# A minibinder against a Spirochaetia glyoxalase

Target, a glyoxalase from Spirochaetia: MTHSVWFEIPVLDLEQAKLFYEYVLQEELSLHELGPLRMAWFPMEEGKPGSTGTLVQAQTYEPSYSGTLVYLAVKDIDSALKRVEEKGGKILNNKTAIGEHGFVGHFEDCEGNRIGLHSTS

Starting binder: SRISFSELSDEARDYIKSLIRNNFTAELDGDTLRLRARSEDYSVVILITAEVKKDGSVVPYRVKAQVNLEYVEFSDDEKRELAQIALDAYLAQ

This is the structural model for those sequences.
């Protein structure tokens, strides 16, 4: 009965990271503050599966290559990965089919976090 | 907000280098060295990723630091210096 409702991607430089993700995803992120947390929220679409989340800059929020791996939905993994390289990230795994579950890819973002991508085609 | 590494006090720059030398975790994944260092209260956080060449030289890929939630900018020479400190720390452990 449990499912994910929110994810957080830690960043040391929120302004740079926001621009990175906006370019890679071709989406606009919105700035928010909640107490000591400075955040850039990924867009939310009602009726879509999965959760949304945020980039977070705050004390104890430290980028990491290891740990929990979140997958972000995109229409075209190849195009997203190309934009990762263009904006200072690193492609870790190119688009790979995972049978009836679609396709995945992996990149290292501008902060050093490892991030997954998922697409249905 | 941003501050330059060269504009930090001598004491702050030395503290950052001391964290890299003495209070770090690091791993070498293939040719890629990844080092992280931080103060106990997380007021200083340092992340270094570098490629280690066959000749033993190190090429910085990413050098990031935050001091009291302010991002620290590094020159190319400063990135190379910190990446070398990171490699030396890894090899000495």

All structures and outcomes here are computed predictions, not laboratory measurements.

## Step 1: Y42G, Y61H, Q66R, D76E

The binder's loop residue Y42 rested on target T60. On strand 5, its Y61 hydrogen-bonded to the target's G89 backbone and lay against K90, while Q66 touched target L12 and bonded to its backbone. Helical D76 made no lasting contact.

The predicted call on these mutations was worse, so the starting design remained the parent. G42, H61 and E76 had no stable partners, and R66 touched L12 without the hydrogen bond. Binder D41 also lost its backbone bond to target Q59. Shrinking both tyrosines probably removed useful surface.

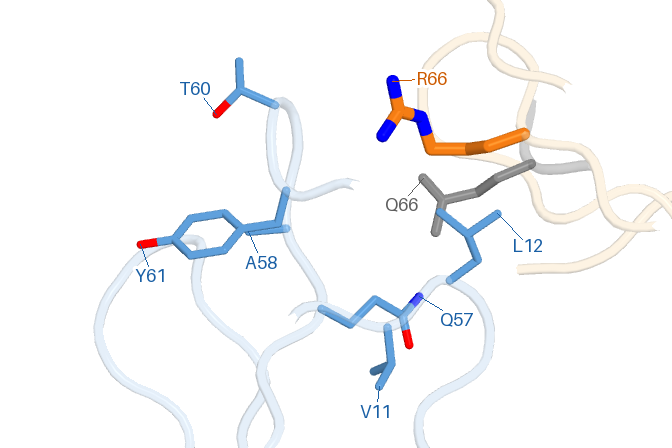
Q66R near target V11, L12, Q57, A58, T60 and Y61, with the old side chain gray, the new one orange and the target blue. Throughout, dashed lines are the polar contacts of just the one model drawn; the text goes by what most predictions agree on, which may be fewer bonds.

## Step 2: R62H, K64H

On strand 5, binder R62 formed a salt bridge with target E108, bonded to the D109 and C110 backbone, and lay along C110 to G112. Binder K64 paired with target E111 and hydrogen-bonded to Q16.

With these mutations, the binder was predicted to bind far less avidly, and it could not be placed reliably. Short, mostly neutral histidines would be poor substitutes for long cations on this acidic patch.

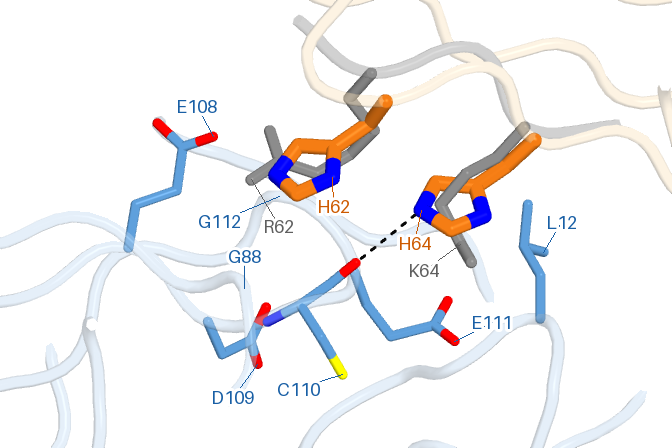
R62H and K64H near target L12, G88 and E108 to G112.

## Step 3: V45I, Y71I

Binder V45, on strand 4, sat against target L12 and E62. Binder Y71, on strand 6, leaned on target D13.

This pair was predicted to bind more tightly, and the variant became the parent. Both isoleucines kept the same partners, although binder L69 lost a backbone bond to target Q57. Isoleucine suits strands and may have filled the space beside L12 better than valine, but neither mutation was tested alone.

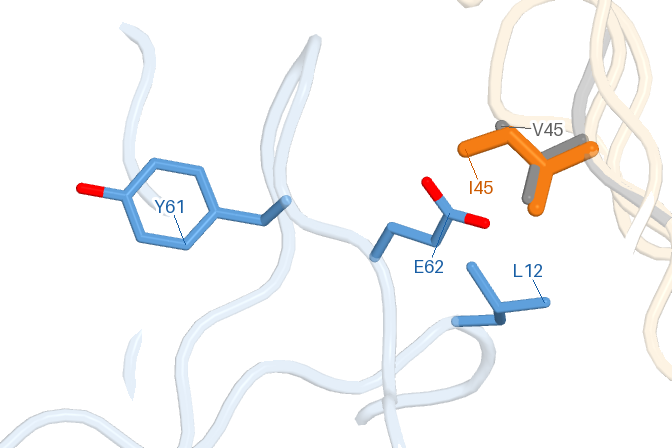
V45I beside target L12, Y61 and E62.

## Step 4: I45V, Q66R, I71Y, L87Y

Binder I45 touched target L12 and E62, I71 touched D13, and Q66 bonded to the L12 backbone. Binder L87, in helix 2, had no steady partner.

The modelling estimated that this set greatly diminished binding. V45 kept its partners, Y71 added target L12, and R66 bonded to the backbone of target A58 and Y61. Y87 stayed out of contact. The contacts did not explain the drop, though undoing the previous gain probably contributed.

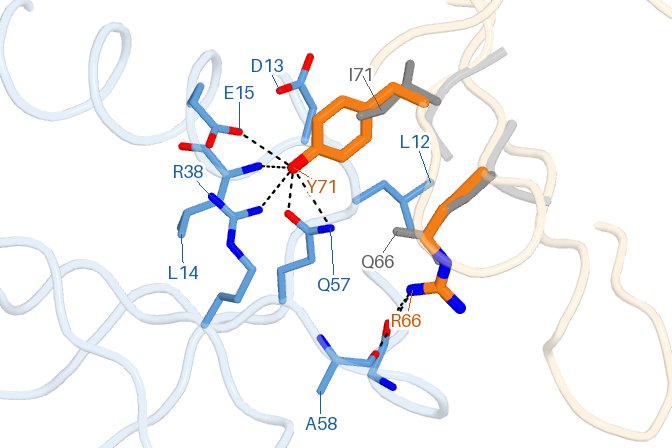
Q66R and I71Y near target L12 to E15, Q57, A58 and Y61.

## Step 5: Y61F, L69M

Binder Y61 hydrogen-bonded to the target backbone from G88 to K90 and lay against K90. The binder's loop residue L69 touched target A58.

The computed verdict was better, and both mutations passed into the parent. F61 lay against G89 and K90 without hydrogen bonds, and M69 stayed on A58. Binder T49 gained a bond to target E108. Target K90 lost a bond to binder T32 but no longer lay close to the like-charged binder R34. That relief may have helped, and the hydroxyl at 61 seemed dispensable.

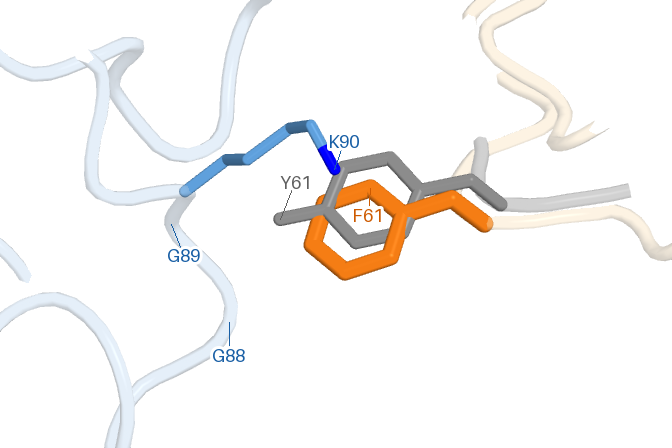
Y61F against target G88, G89 and K90.

## Step 6: D29T, L47M, T49F, K64E

Binder D29, on strand 2, grazed target Y65. On strand 4, L47 contacted target L12 and P63, and T49 bonded to E108. Binder K64 held target Q16 and E111.

Carrying these mutations, the binder was expected to bind much less avidly, and no dependable complex emerged. E64 would face target E111 with a like charge, and F49 could not hydrogen-bond through its side chain. Either could have contributed.

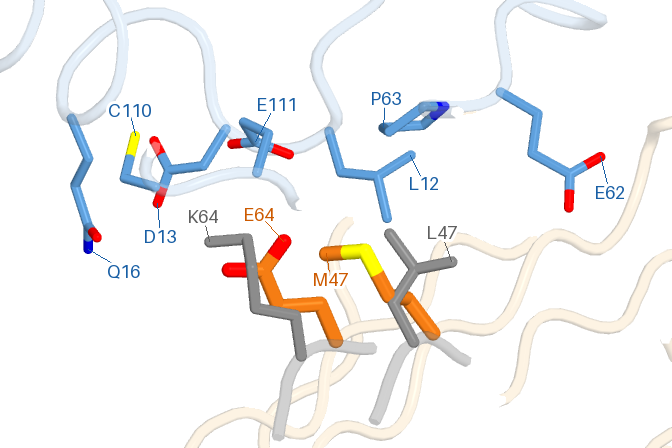
L47M and K64E near target L12, Q16, E62, P63 and E111.

## Step 7: Y42G, K64R

Binder Y42 now covered target T60 and E62, while K64 still engaged Q16 and E111.

The prediction for this pair was far looser binding, with no trustworthy placement. Glycine removed the ring and probably made the loop more flexible. Arginine preserved the charge at 64 but changed its shape, and the two effects could not be separated.

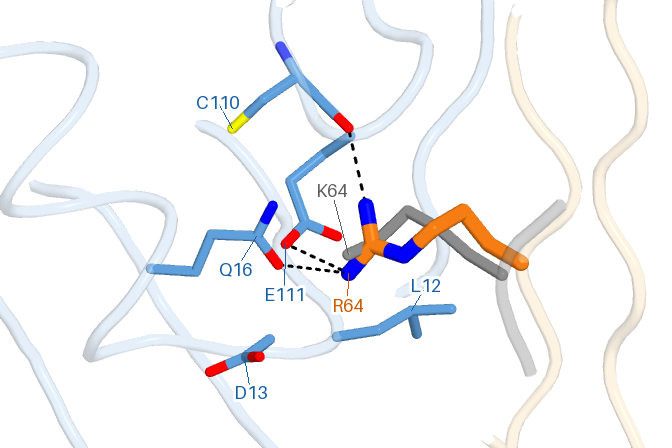
K64R near target L12, D13, Q16, C110 and E111.

## Step 8: E27K, D29K, R62H, K64R

On strand 2, binder E27 and D29 only brushed target Y65. Binder R62 paired with target E108 and bonded to the G88, D109 and C110 backbone, with K64 alongside on Q16 and E111.

The model estimated that these mutations sharply weakened binding, and it left the binder's position uncertain. Extra positive charge at the rim apparently could not compensate for altering the two well-connected cations.

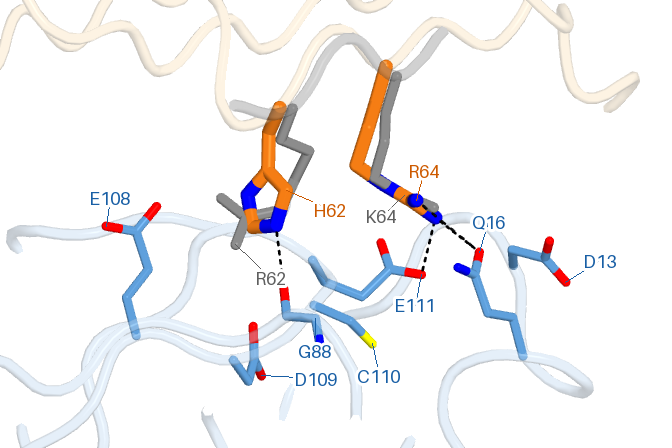
R62H and K64R near target Q16, G88 and E108 to E111.

## Step 9: R34E, R36I, R38N, R62Q

On strand 3, binder R34 lay on target Y65 and paired with E108, while R36 and R38 formed salt bridges with target E62. Binder R62 also paired with E108.

The predicted call was far worse, and no convincing arrangement was found. Stripping away these arginines, and placing a glutamate near E108, probably destroyed the charge match with the target's acidic face.

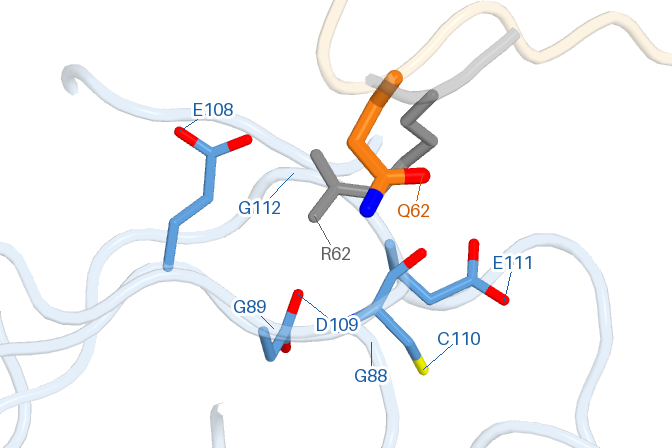
R62Q near target G88, G89 and E108 to G112.

## Step 10: F61Y, K64R

Binder F61 rested on target G89 and K90, and binder K64 linked target Q16 and E111.

With this pair, the binder was predicted to hold the target far less avidly. Y61 bonded to the G89 and K90 backbone. R64 kept the E111 salt bridge but traded Q16 for the C110 backbone. Binder T49 lost its bond to target E108, and binder R34 again approached target K90. Arginine may have fitted poorly at 64, though the restored tyrosine could have shared the cost.

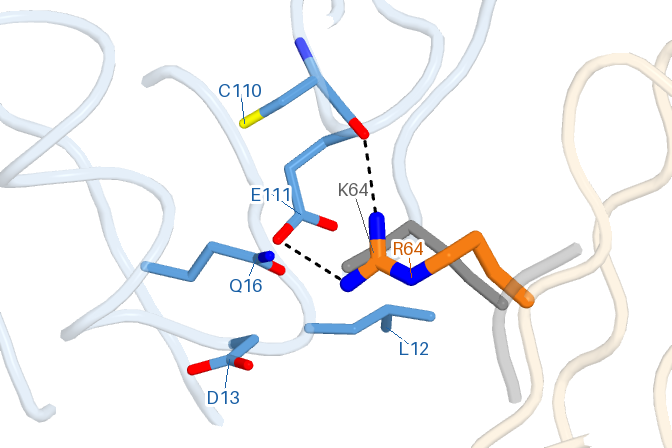
K64R beside target L12, D13, Q16, C110 and E111.

## Step 11: R36K, K64R

Binder R36 lay against target E62 in a salt bridge, and K64 engaged target Q16 and E111.

These charge-preserving swaps were computed to give much looser binding. Yet K36 kept E62 and added a bond to the target's P63 backbone, while R64 kept Q16 and E111 and added D13 and the C110 backbone. The contacts offered no explanation. The recurrence of K64R in poor variants suggested that charge alone was insufficient there.

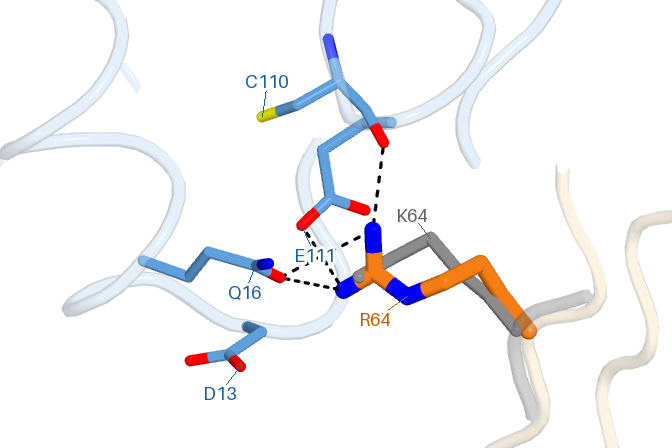
K64R among target D13, Q16, C110 and E111.

## Step 12: E27F, R34Y, Y42F, R62E

Binder E27 skimmed target Y65, R34 touched Y65 and paired with E108, and Y42 covered T60 and E62. Binder R62 held E108 and the nearby backbone.

The modelling indicated that this set severely diminished binding, with no reliable docking. Both cations facing target E108 were gone, and E62 on the binder would probably repel it.

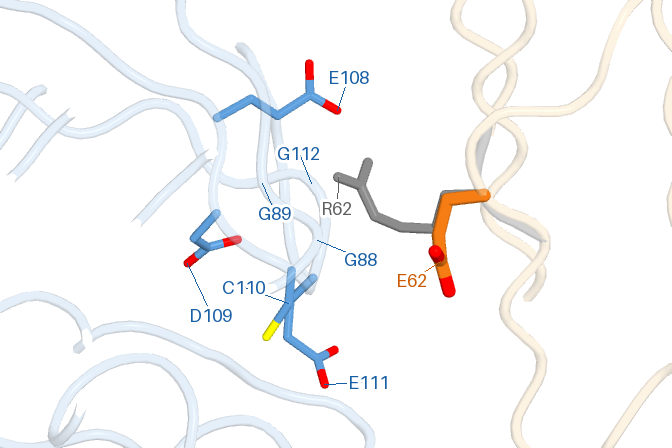
R62E, laid onto the parent's pose, near target G88, G89 and E108 to G112.

## Step 13: R2Y, L47H, F61Y, Q66R

Binder R2, on strand 1, formed a salt bridge with target D13. Binder L47 contacted target L12 and P63, F61 lay on G89 and K90, and Q66 bonded to the L12 backbone.

The computed verdict was better, and this variant became the parent. Y2 lay against D13 and hydrogen-bonded to it. H47 bonded to target E62 and touched P63. Y61 bonded to the G88 to K90 backbone, and R66 to that of A58 and Q59. Binder R36 and Y42 let go of E62, Y42 gained Q59, and T32 regained K90.

The new hydrogen bonds plausibly helped, but no mutation could be credited alone. Q66R and F61Y had both appeared in weaker variants, so their value may have depended on the surrounding residues.

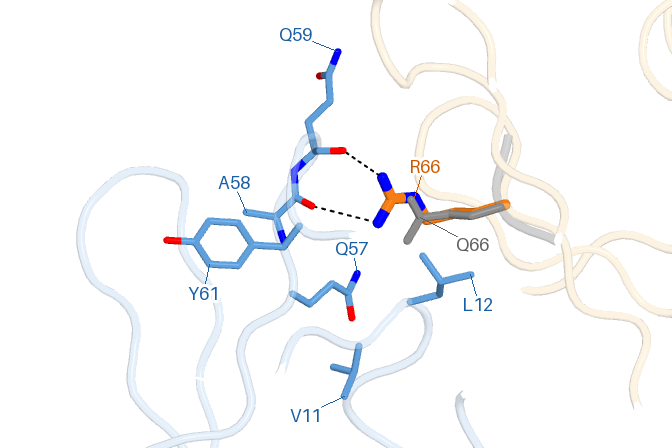
Q66R near target V11, L12, Q57 to Q59 and Y61.

## Step 14: I45W, R66F

Binder I45 sat against target L12 and E62, and R66 bonded to the A58 and Q59 backbone.

With these aromatic mutations, the binder was expected to bind far less avidly, and its placement became uncertain. Tryptophan may have overfilled the space beside L12, while phenylalanine could not replace arginine's hydrogen bonds.

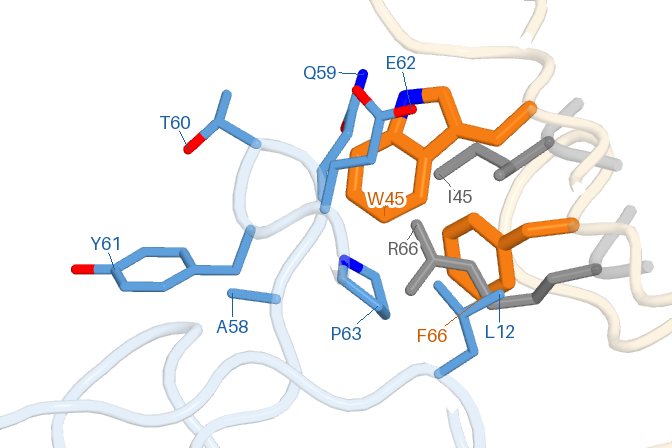
I45W and R66F near target L12 and A58 to P63.

## Step 15: S43N, I45M, R62N, K64H

The binder's loop residue S43 grazed target Q59, and I45 touched L12 and E62. Binder R62 and K64 paired with target E108 and E111, respectively.

This combination was predicted to bind much more loosely. N43 and M45 kept the old contacts, but N62 merely brushed target G88 and C110. H64 touched E111 and bonded to the C110 backbone, giving up Q16. Losing the salt bridges was the likeliest cause.

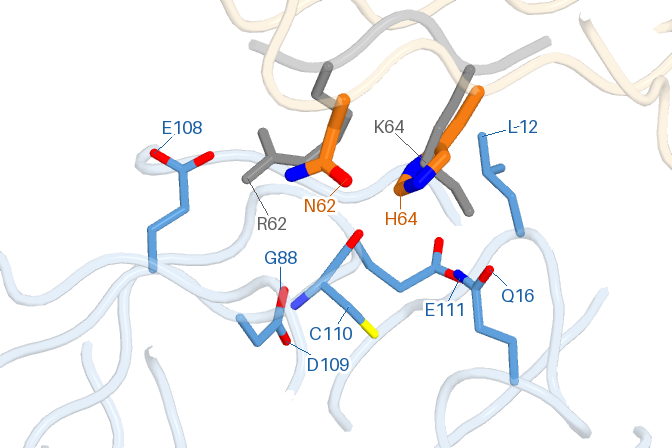
R62N and K64H near target Q16, G88 and E108 to E111.

## Step 16: R38Q, Y42D, H47R, R62N

Binder R38 and H47 both engaged target E62, Y42 covered Q59 and T60, and R62 held E108 and the adjoining backbone.

The model estimated that these mutations greatly reduced binding, and it found no credible complex. They removed salt-bridging arginines and added an acid near target E62, which a new arginine at 47 apparently could not offset.

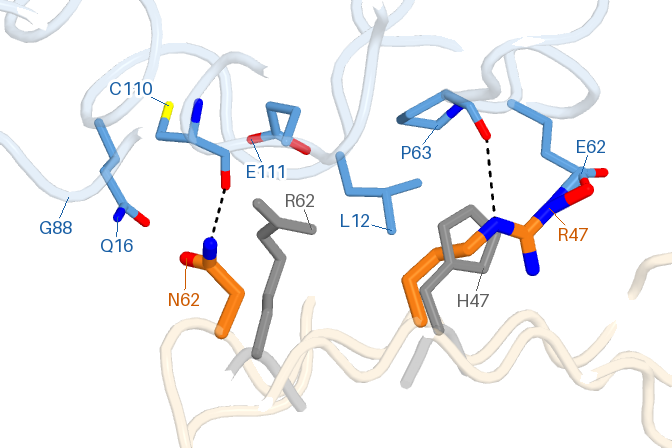
R62N and H47R near target L12, E62, P63, G88, C110 and E111.

## Step 17: Y2K, R38L, D41F, I45Y

Binder Y2 bonded to target D13, R38 paired with E62, and loop residue D41 made a backbone bond to Q59. Binder I45 touched target L12 and E62.

The predicted call was far worse. K2, L38 and F41 scarcely reached their former partners. Y45 kept its contacts and bonded to the target's T60 backbone, and binder R36 regained target E62, but these gains probably fell short of the polar contacts lost.

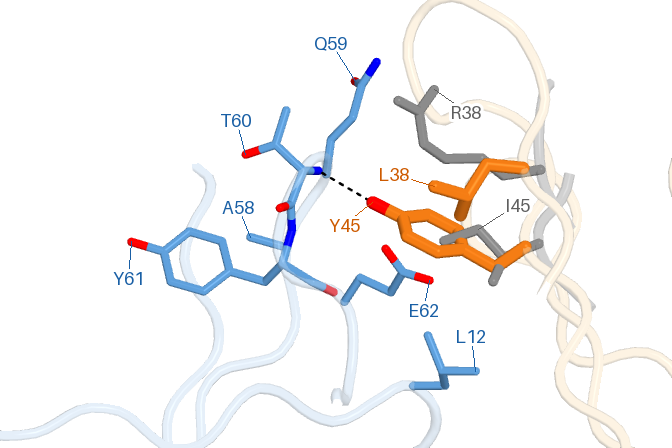
I45Y and R38L near target L12 and A58 to E62.

## The resulting design

The best design came from step 13. It was predicted to bind far better than the start, with a confidently modelled interface, and it differed by R2Y, V45I, L47H, Q66R, L69M and Y71I.

Final binder: SYISFSELSDEARDYIKSLIRNNFTAELDGDTLRLRARSEDYSVIIHITAEVKKDGSVVPYRVKARVNMEIVEFSDDEKRELAQIALDAYLAQ

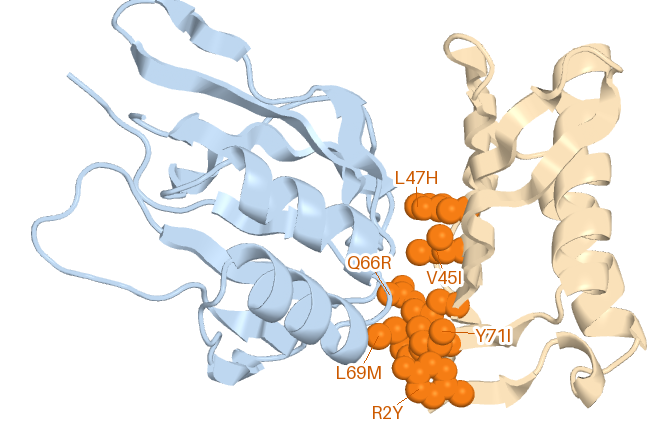
The whole final complex, with the target pale blue, the binder pale orange and side chains that differ from the start as orange spheres.

## What the target wanted

The predictions favored long cations facing the target's acids: binder R62 and R34 at E108, K64 at E111 and Q16, and R38 at E62. Every variant that replaced R62 or K64 fared far worse, even with arginine at 64, although other mutations always came along.

Around this charged core, they favored a compact, branched I45 against target L12 and a ring at binder 42 over T60. Tyrosine or phenylalanine could serve at binder 61, beside target G89 and K90. The best design also placed M69 on target Q57 and Q59, and I71 on D13. It drew hydrogen bonds from Y2 to target D13, H47 to E62, and R66 to the A58 and Q59 backbone, though these were favored only as a group.

The predictions argued against acids or short residues at binder 62 and 64, bulky aromatics at 45, and glycine or aspartate at 42. They also warned against judging a mutation by its added contacts, since variants that gained them could still be predicted to bind much more weakly.